The target was a NirD/YgiW/YdeI family stress tolerance protein from Campylobacter concisus.

Target sequence: MSVKEALKLNDDAKVMLEGKIKSHIKSDKYEFVDKNGDVIVVEIDNNKWGNVTANEDTLLRIRGEVDKELTKTKIDVDNIEVVK

Starting antibody Fv, with each chain numbered sequentially: VH: QVQLPESGPRLVKPSETLSLTCSVSGESIINSYGYLTWIRQHPGKGLEWIGNILYFGQADYSPSLKTRLTISIDTSKNQFYLRLNSATAADTAVYYCARNAPVDLRGLTRIVGLDVWGQGTTVTVSS VL: DIVMTQSPLSLPVTPGEPASISCRSSQSLLDSSGDTYLDWYLQKPGQSPQLLIYLGSNRFSGVPDRFSGSGSGTYFTLKISRVEAEDVGVYYCMQDYSDSDTFGQGTKVEIK

Structure prediction before any mutation:
Amino acid sequence: MSVKEALKLNDDAKVMLEGKIKSHIKSDKYEFVDKNGDVIVVEIDNNKWGNVTANEDTLLRIRGEVDKELTKTKIDVDNIEVVK
Amino acid sequence: QVQLPESGPRLVKPSETLSLTCSVSGESIINSYGYLTWIRQHPGKGLEWIGNILYFGQADYSPSLKTRLTISIDTSKNQFYLRLNSATAADTAVYYCARNAPVDLRGLTRIVGLDVWGQGTTVTVSS
Amino acid sequence: DIVMTQSPLSLPVTPGEPASISCRSSQSLLDSSGDTYLDWYLQKPGQSPQLLIYLGSNRFSGVPDRFSGSGSGTYFTLKISRVEAEDVGVYYCMQDYSDSDTFGQGTKVEIK
């Protein structure tokens, strides 16, 4: 699904997104951009990376849950893989 | 060169809204990284973080100001804004806007400290 | 909020001598990846603040190598190996660990 679609979902909704990491914001928080150029914050704990390493050009598939707090929406990532 | 001039009324009456604009020049906000940040400095005092906003619209606020504070962004004007409602004399300060430095770290752009600051604008809240 | 406490608050210096400023946080600024979320800034008289050190110990571009940052967890130090007259001003530590950043109170460095 797209980032725009994910932003409309309720808290705890399961999502799968494809896109790229634009930046490492801090800690486990990253700026994630889909093919449409829409942006969302994703949280990827260190143990969720597995063997994946990424640069700004790496196309990733992420699976996780929507996390909503007041006006802020992010994705808590459970799984991440490189898309060929 | 990226520059962040602050602008807005320099005198605000008590109970009115303190409104400031940070105009970003030298780059587009949508090509920015990390946070756009408001900081203030009371006369003779230290720096106080007010809040920030990710360029795609998510903001965080200082807990002491949160109930009166709104930070917003207009990417079409390449500007972001501070609104502080119900101003008091305690809000008299120099106000800065700032942005995070992007650095290349471990193959990704990493957001680090505040490398570009505006020149600051003095706002006085007085009758 | 994470409270940041600087020491000393006033530091008179003689040019050519070393200087040291400490900063203590009310909780650890170390993440699980080993990154330390502590920055140092200098505000020279009449100027906007400038970034000196990021992520605990990294000198920002253009900052002289006489400045160094160290520390981890809750205790941090900025050192100036040989103070120069241009180093006067107020030094601030800032934590960027939480969503609500905080500055220390500042350390005023001045020529005695």

Nothing here rests on binding measurements; every structure and every effect was predicted.

The first candidate substituted I to V at position H:111 (H: and L: mark the binder's heavy and light chains; residues without a prefix are the target's). This CDR-H3 isoleucine lay against S23 and I25 and formed a backbone hydrogen bond with H24. The candidate ranked about the same as the starting design, which remained the parent sequence. Valine lost S23 but kept the other two contacts, so the extra carbon seemed dispensable.

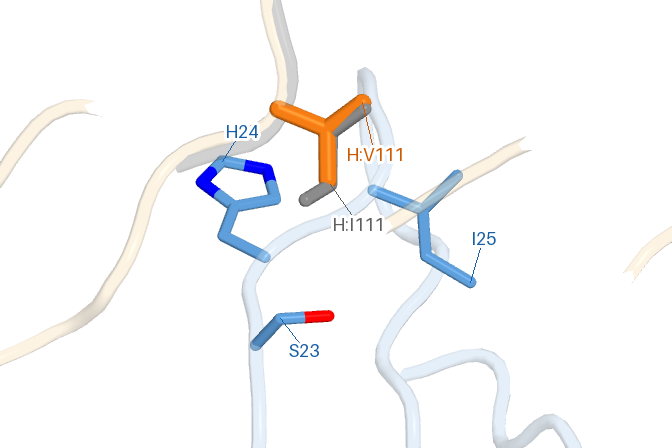
I to V at H:111 beside S23, H24 and I25, with the old side chain gray, the new one orange and target residues blue. Dashes in these pictures mark polar contacts in a single prediction; the text counts only contacts that most of the models share.

Two substitutions came together: S to M at position H:32, whose backbone bonded to K22, and R to P at position H:110, which rested on H24. Computed binding went down sharply. H:M32 had no lasting contact. H:P110 still touched H24, but neighboring H:T109 lost its backbone bond to H24 and its contact with S23, and H:Q58 lost its bond to T73. New links from H:L108 to H24 and L:D101 to K26 did not compensate. Proline restricts the backbone and may have distorted the loop's pairing with the target strand, though neither substitution was tested alone.

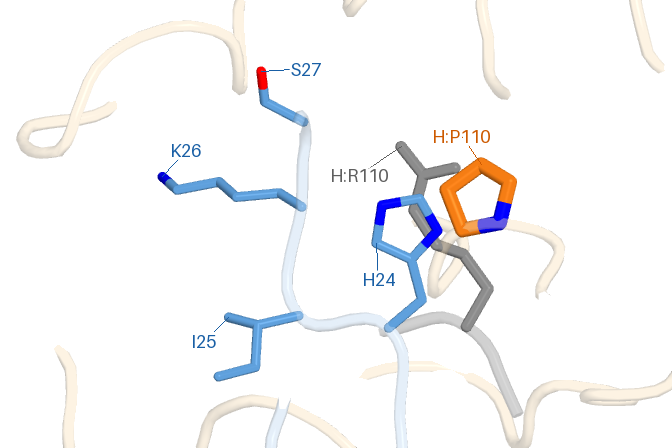
R to P at H:110, with H24, I25, K26 and S27.

D to W at position L:101 replaced a CDR-L3 residue that only grazed K26. The ranking hardly moved. Tryptophan made no closer contact, and the loss of the L:D96 salt bridge to K26 and the H:Y55 contacts with E31 carried no evident cost.

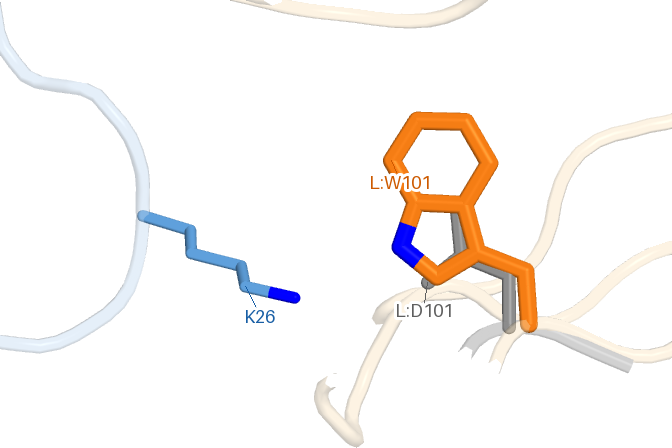
D to W at L:101, near K26.

In CDR-H1, Y to F at position H:33 removed the hydroxyl from a ring lying on K22 and S23. Computed binding stayed level. Phenylalanine held only K22, suggesting that the hydroxyl and the S23 contact added little.

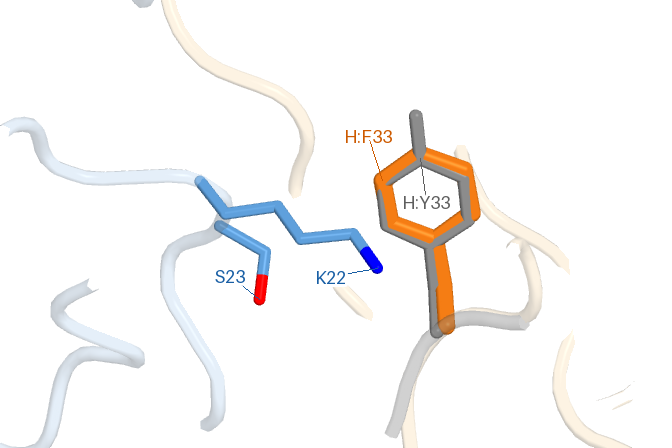
Y to F at H:33, with K22 and S23.

F to M at position H:56 changed a CDR-H2 ring that covered E31, V39 and V41. This was neither a better nor a poorer predicted binder. Methionine only brushed the valines. H:Y55 moved from E31 to V39 and H:G107 gained a backbone bond with E56, which may have offset the lost packing.

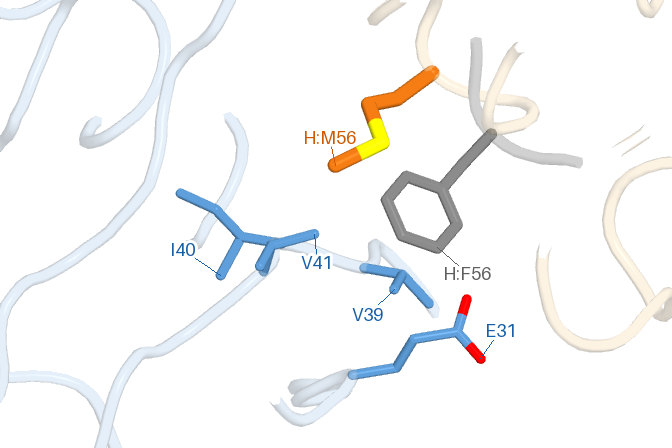
F to M at H:56, with E31, V39, I40 and V41.

N to D at position H:31 put a negative charge on a residue in slight contact with K22. The candidate ranked alongside the parent sequence. Aspartate formed no salt bridge, so proximity to a lysine was apparently not enough.

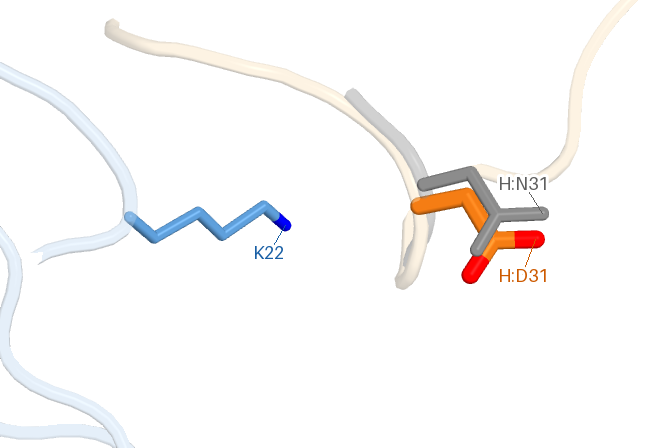
N to D at H:31, near K22.

D to R at position H:104 reversed the charge of a CDR-H3 residue with no persistent target contact. Computed binding went up, and this became the parent sequence. Arginine formed a salt bridge with E56. Its long, positive side chain probably reached a loop carboxylate that the short, negative aspartate could not pair with.

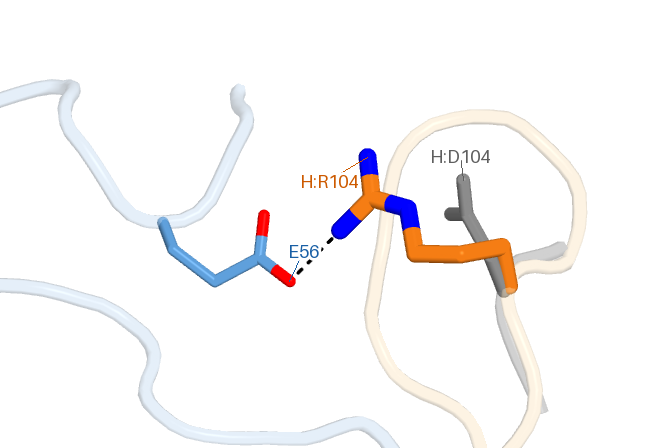
D to R at H:104, with E56.

The next candidate combined S to N at position L:32 with D to N at position L:99. In this parent sequence, the serine skimmed N46 and the aspartate formed a salt bridge with K29. The pair left the ranking essentially unchanged. L:N32 remained marginal, while L:N99 only brushed K26 and K29, suggesting that this salt bridge was not essential.

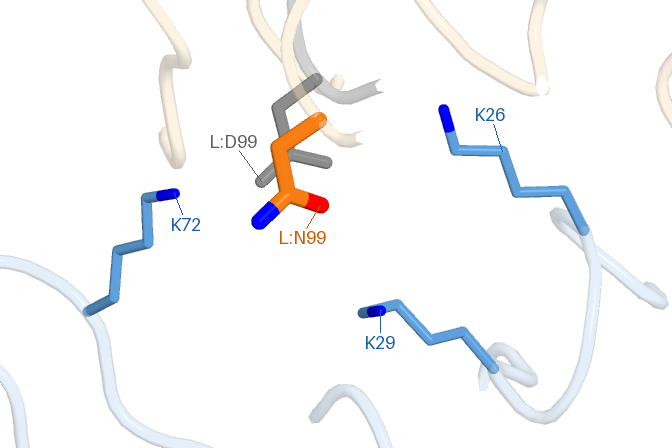
D to N at L:99, with K26, K29 and K72.

Y to E at position L:37 replaced a CDR-L1 tyrosine that leaned on K26 and bonded to the S27 backbone. The result was a better predicted binder and was carried forward. Glutamate kept the S27 bond without the K26 packing. H:R110 gained a bond to the I25 backbone and L:D31 settled against S27, while L:S33 lost its bond to N46. Removing the ring may have let neighboring residues fit more closely.

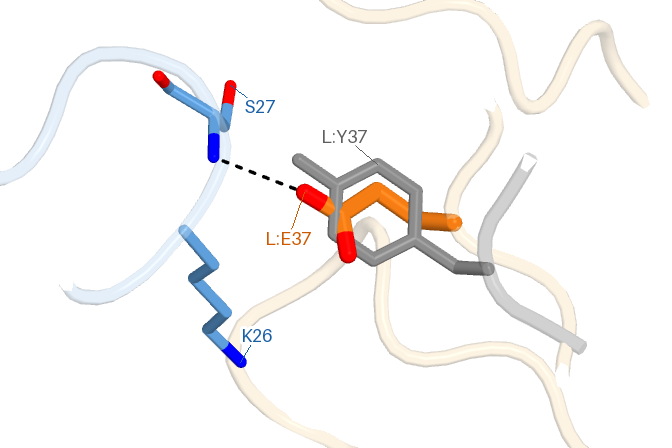
Y to E at L:37, with K26 and S27.

Y to N at position H:33 removed the ring that lay on K22 and S23. Computed binding showed no real change. Asparagine scarcely reached either residue, so, as with phenylalanine, the position appeared tolerant.

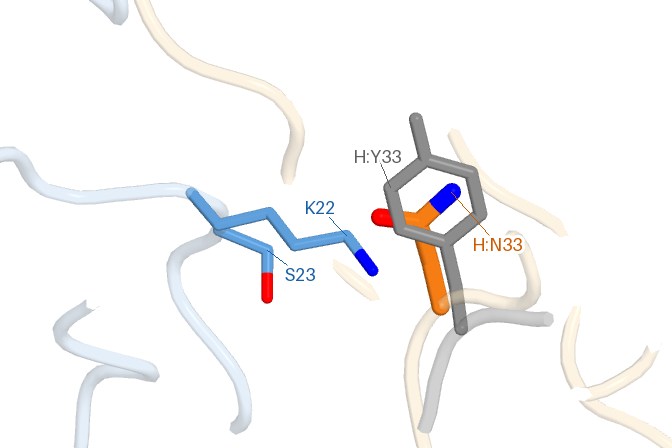
Y to N at H:33, with K22 and S23.

E to Q at position L:37 neutralized the glutamate bonded to the S27 backbone. The candidate ranked about even with the parent sequence, and glutamate stayed. Glutamine made only faint contact with K26 and S27. The earlier gain therefore probably owed more to losing tyrosine's bulk than to the charge or that bond.

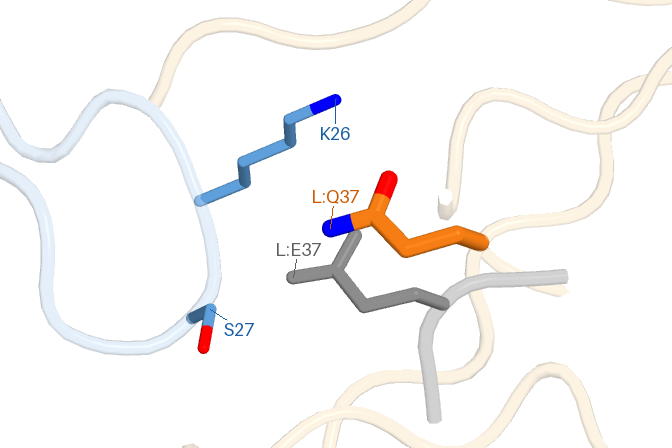
E to Q at L:37, with K26 and S27.

T to I at position H:109 was paired with I to V at position H:111. Both original residues touched S23 and made backbone bonds with H24, and H:I111 also touched I25. This candidate ranked better and became the parent sequence. Both backbone bonds survived, with H:I109 on S23 and H:V111 on I25, although H:Y55 lost its bonds to K22 and E31, and H:F56 left E31. Valine alone had been neutral in the starting design, which points to H:I109 or the combination. Isoleucine is branched like threonine but more hydrophobic, and may suit strand pairing here; the contacts themselves did not explain the gain.

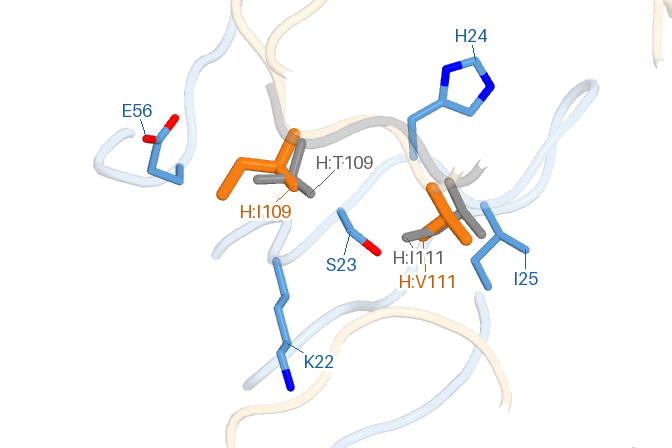
T to I at H:109 and I to V at H:111, with K22, S23, H24, I25 and E56.

S to G at position H:32 removed the side chain of a residue bonded to K22 through its backbone. Computed binding held steady. Glycine kept the bond, which evidently needed no side chain.

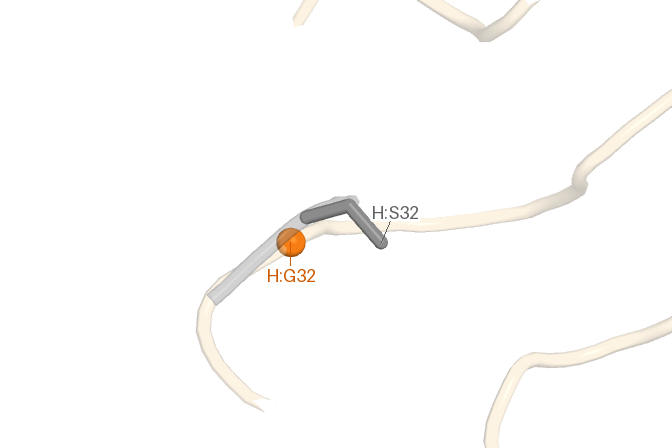
S to G at H:32, with no target residue near enough to be shown.

V to Y at position H:111 enlarged the residue that paired with the H24 backbone and sat against I25. It gave a poorer predicted binder. Tyrosine kept the backbone bond but traded I25 for S23. H:I109 lost S23, and H:S32 and H:Y33 lost K22, although H:Y55 regained its bonds to K22 and E31. The ring probably crowded a space that accommodated valine or isoleucine.

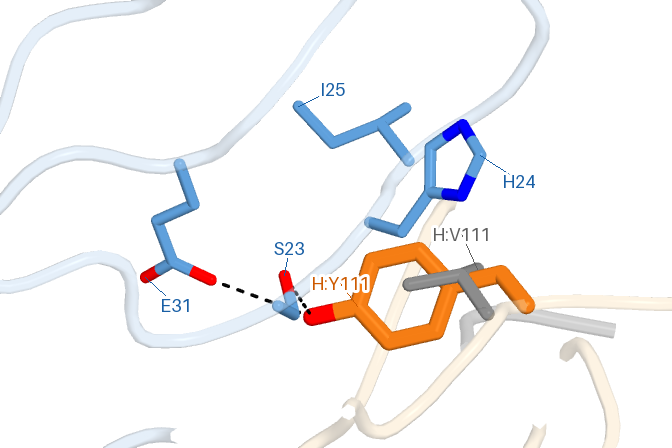
V to Y at H:111, with S23, H24, I25 and E31.

S to Q at position L:98 lengthened a CDR-L3 residue whose backbone bonded to K26. The ranking was much as before. Glutamine made the same bond and added nothing, as expected of a main-chain contact.

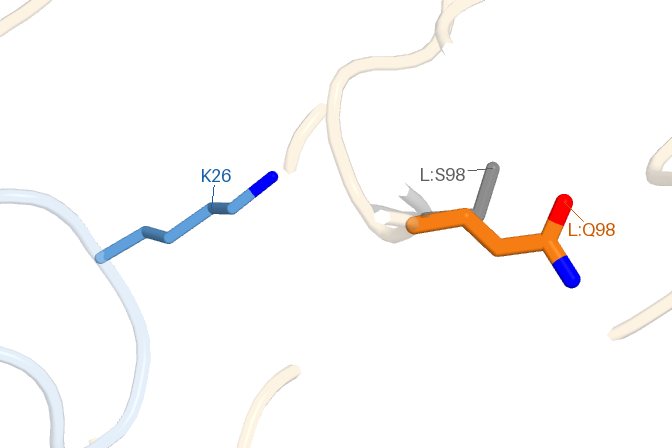
S to Q at L:98, with K26.

S to M at position H:32 returned, now with S to G at position L:33. The heavy-chain serine bonded to K22 through its backbone, and the light-chain serine rested on S27. Computed binding went neither up nor down appreciably. H:M32 kept the K22 bond, while L:G33 only grazed S27 and N46. Methionine's tolerance here made H:P110 the likelier cause of the earlier large drop, although the parent sequences differed.

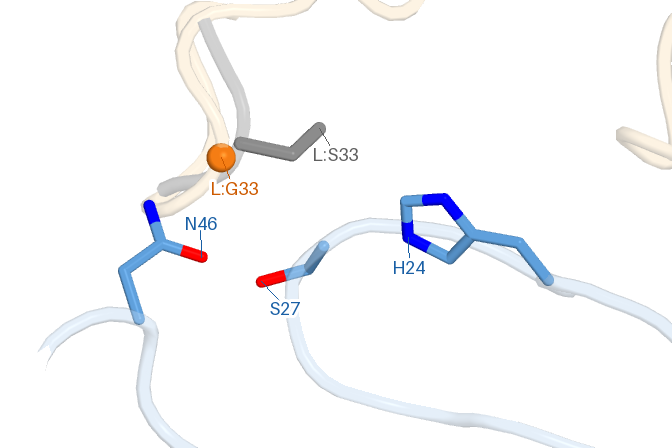
S to G at L:33, with H24, S27 and N46.

The best design carried D to R at position H:104, T to I at position H:109, I to V at position H:111 and Y to E at position L:37. It ranked far better than the starting design, and its interface was predicted with confidence.

Final sequence: VH: QVQLPESGPRLVKPSETLSLTCSVSGESIINSYGYLTWIRQHPGKGLEWIGNILYFGQADYSPSLKTRLTISIDTSKNQFYLRLNSATAADTAVYYCARNAPVRLRGLIRVVGLDVWGQGTTVTVSS VL: DIVMTQSPLSLPVTPGEPASISCRSSQSLLDSSGDTELDWYLQKPGQSPQLLIYLGSNRFSGVPDRFSGSGSGTYFTLKISRVEAEDVGVYYCMQDYSDSDTFGQGTKVEIK

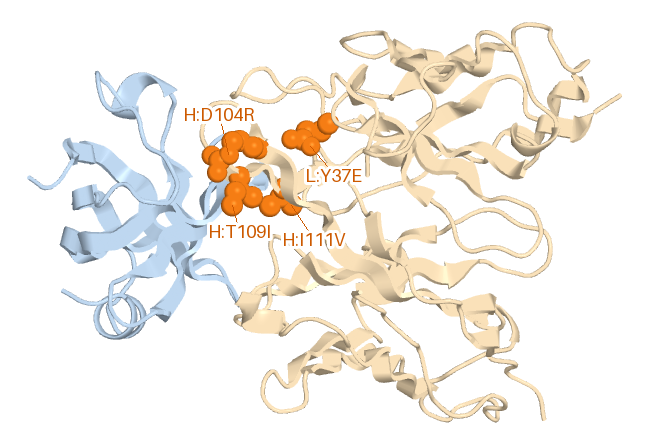
The final complex, with the target pale blue, the binder pale orange and side chains that differ from the start as orange spheres.

The predictions favored a CDR-H3 paired with the target strand from S23 to I25, through backbone bonds from H:109 and H:111 to H24. Branched aliphatic side chains suited these positions: isoleucine at H:109, and valine or isoleucine at H:111. They also favored arginine at H:104, facing E56, and glutamate or glutamine over tyrosine at L:37, beside S27.

Around this core, H:L108 lay against I21, Y30 and N55, H:Y35 against I25, and H:F56 across V39 to V41. Aspartates at L:96, H:60 and L:99 met K26 and K72, though L:99 tolerated asparagine. Positions H:31, H:32, H:33, H:56, L:98 and L:101 accepted substitutions without a predicted gain. The changes to avoid were a bulky ring at H:111 and, probably, proline at H:110, where arginine touched H24 and K26 and bonded to the I25 backbone.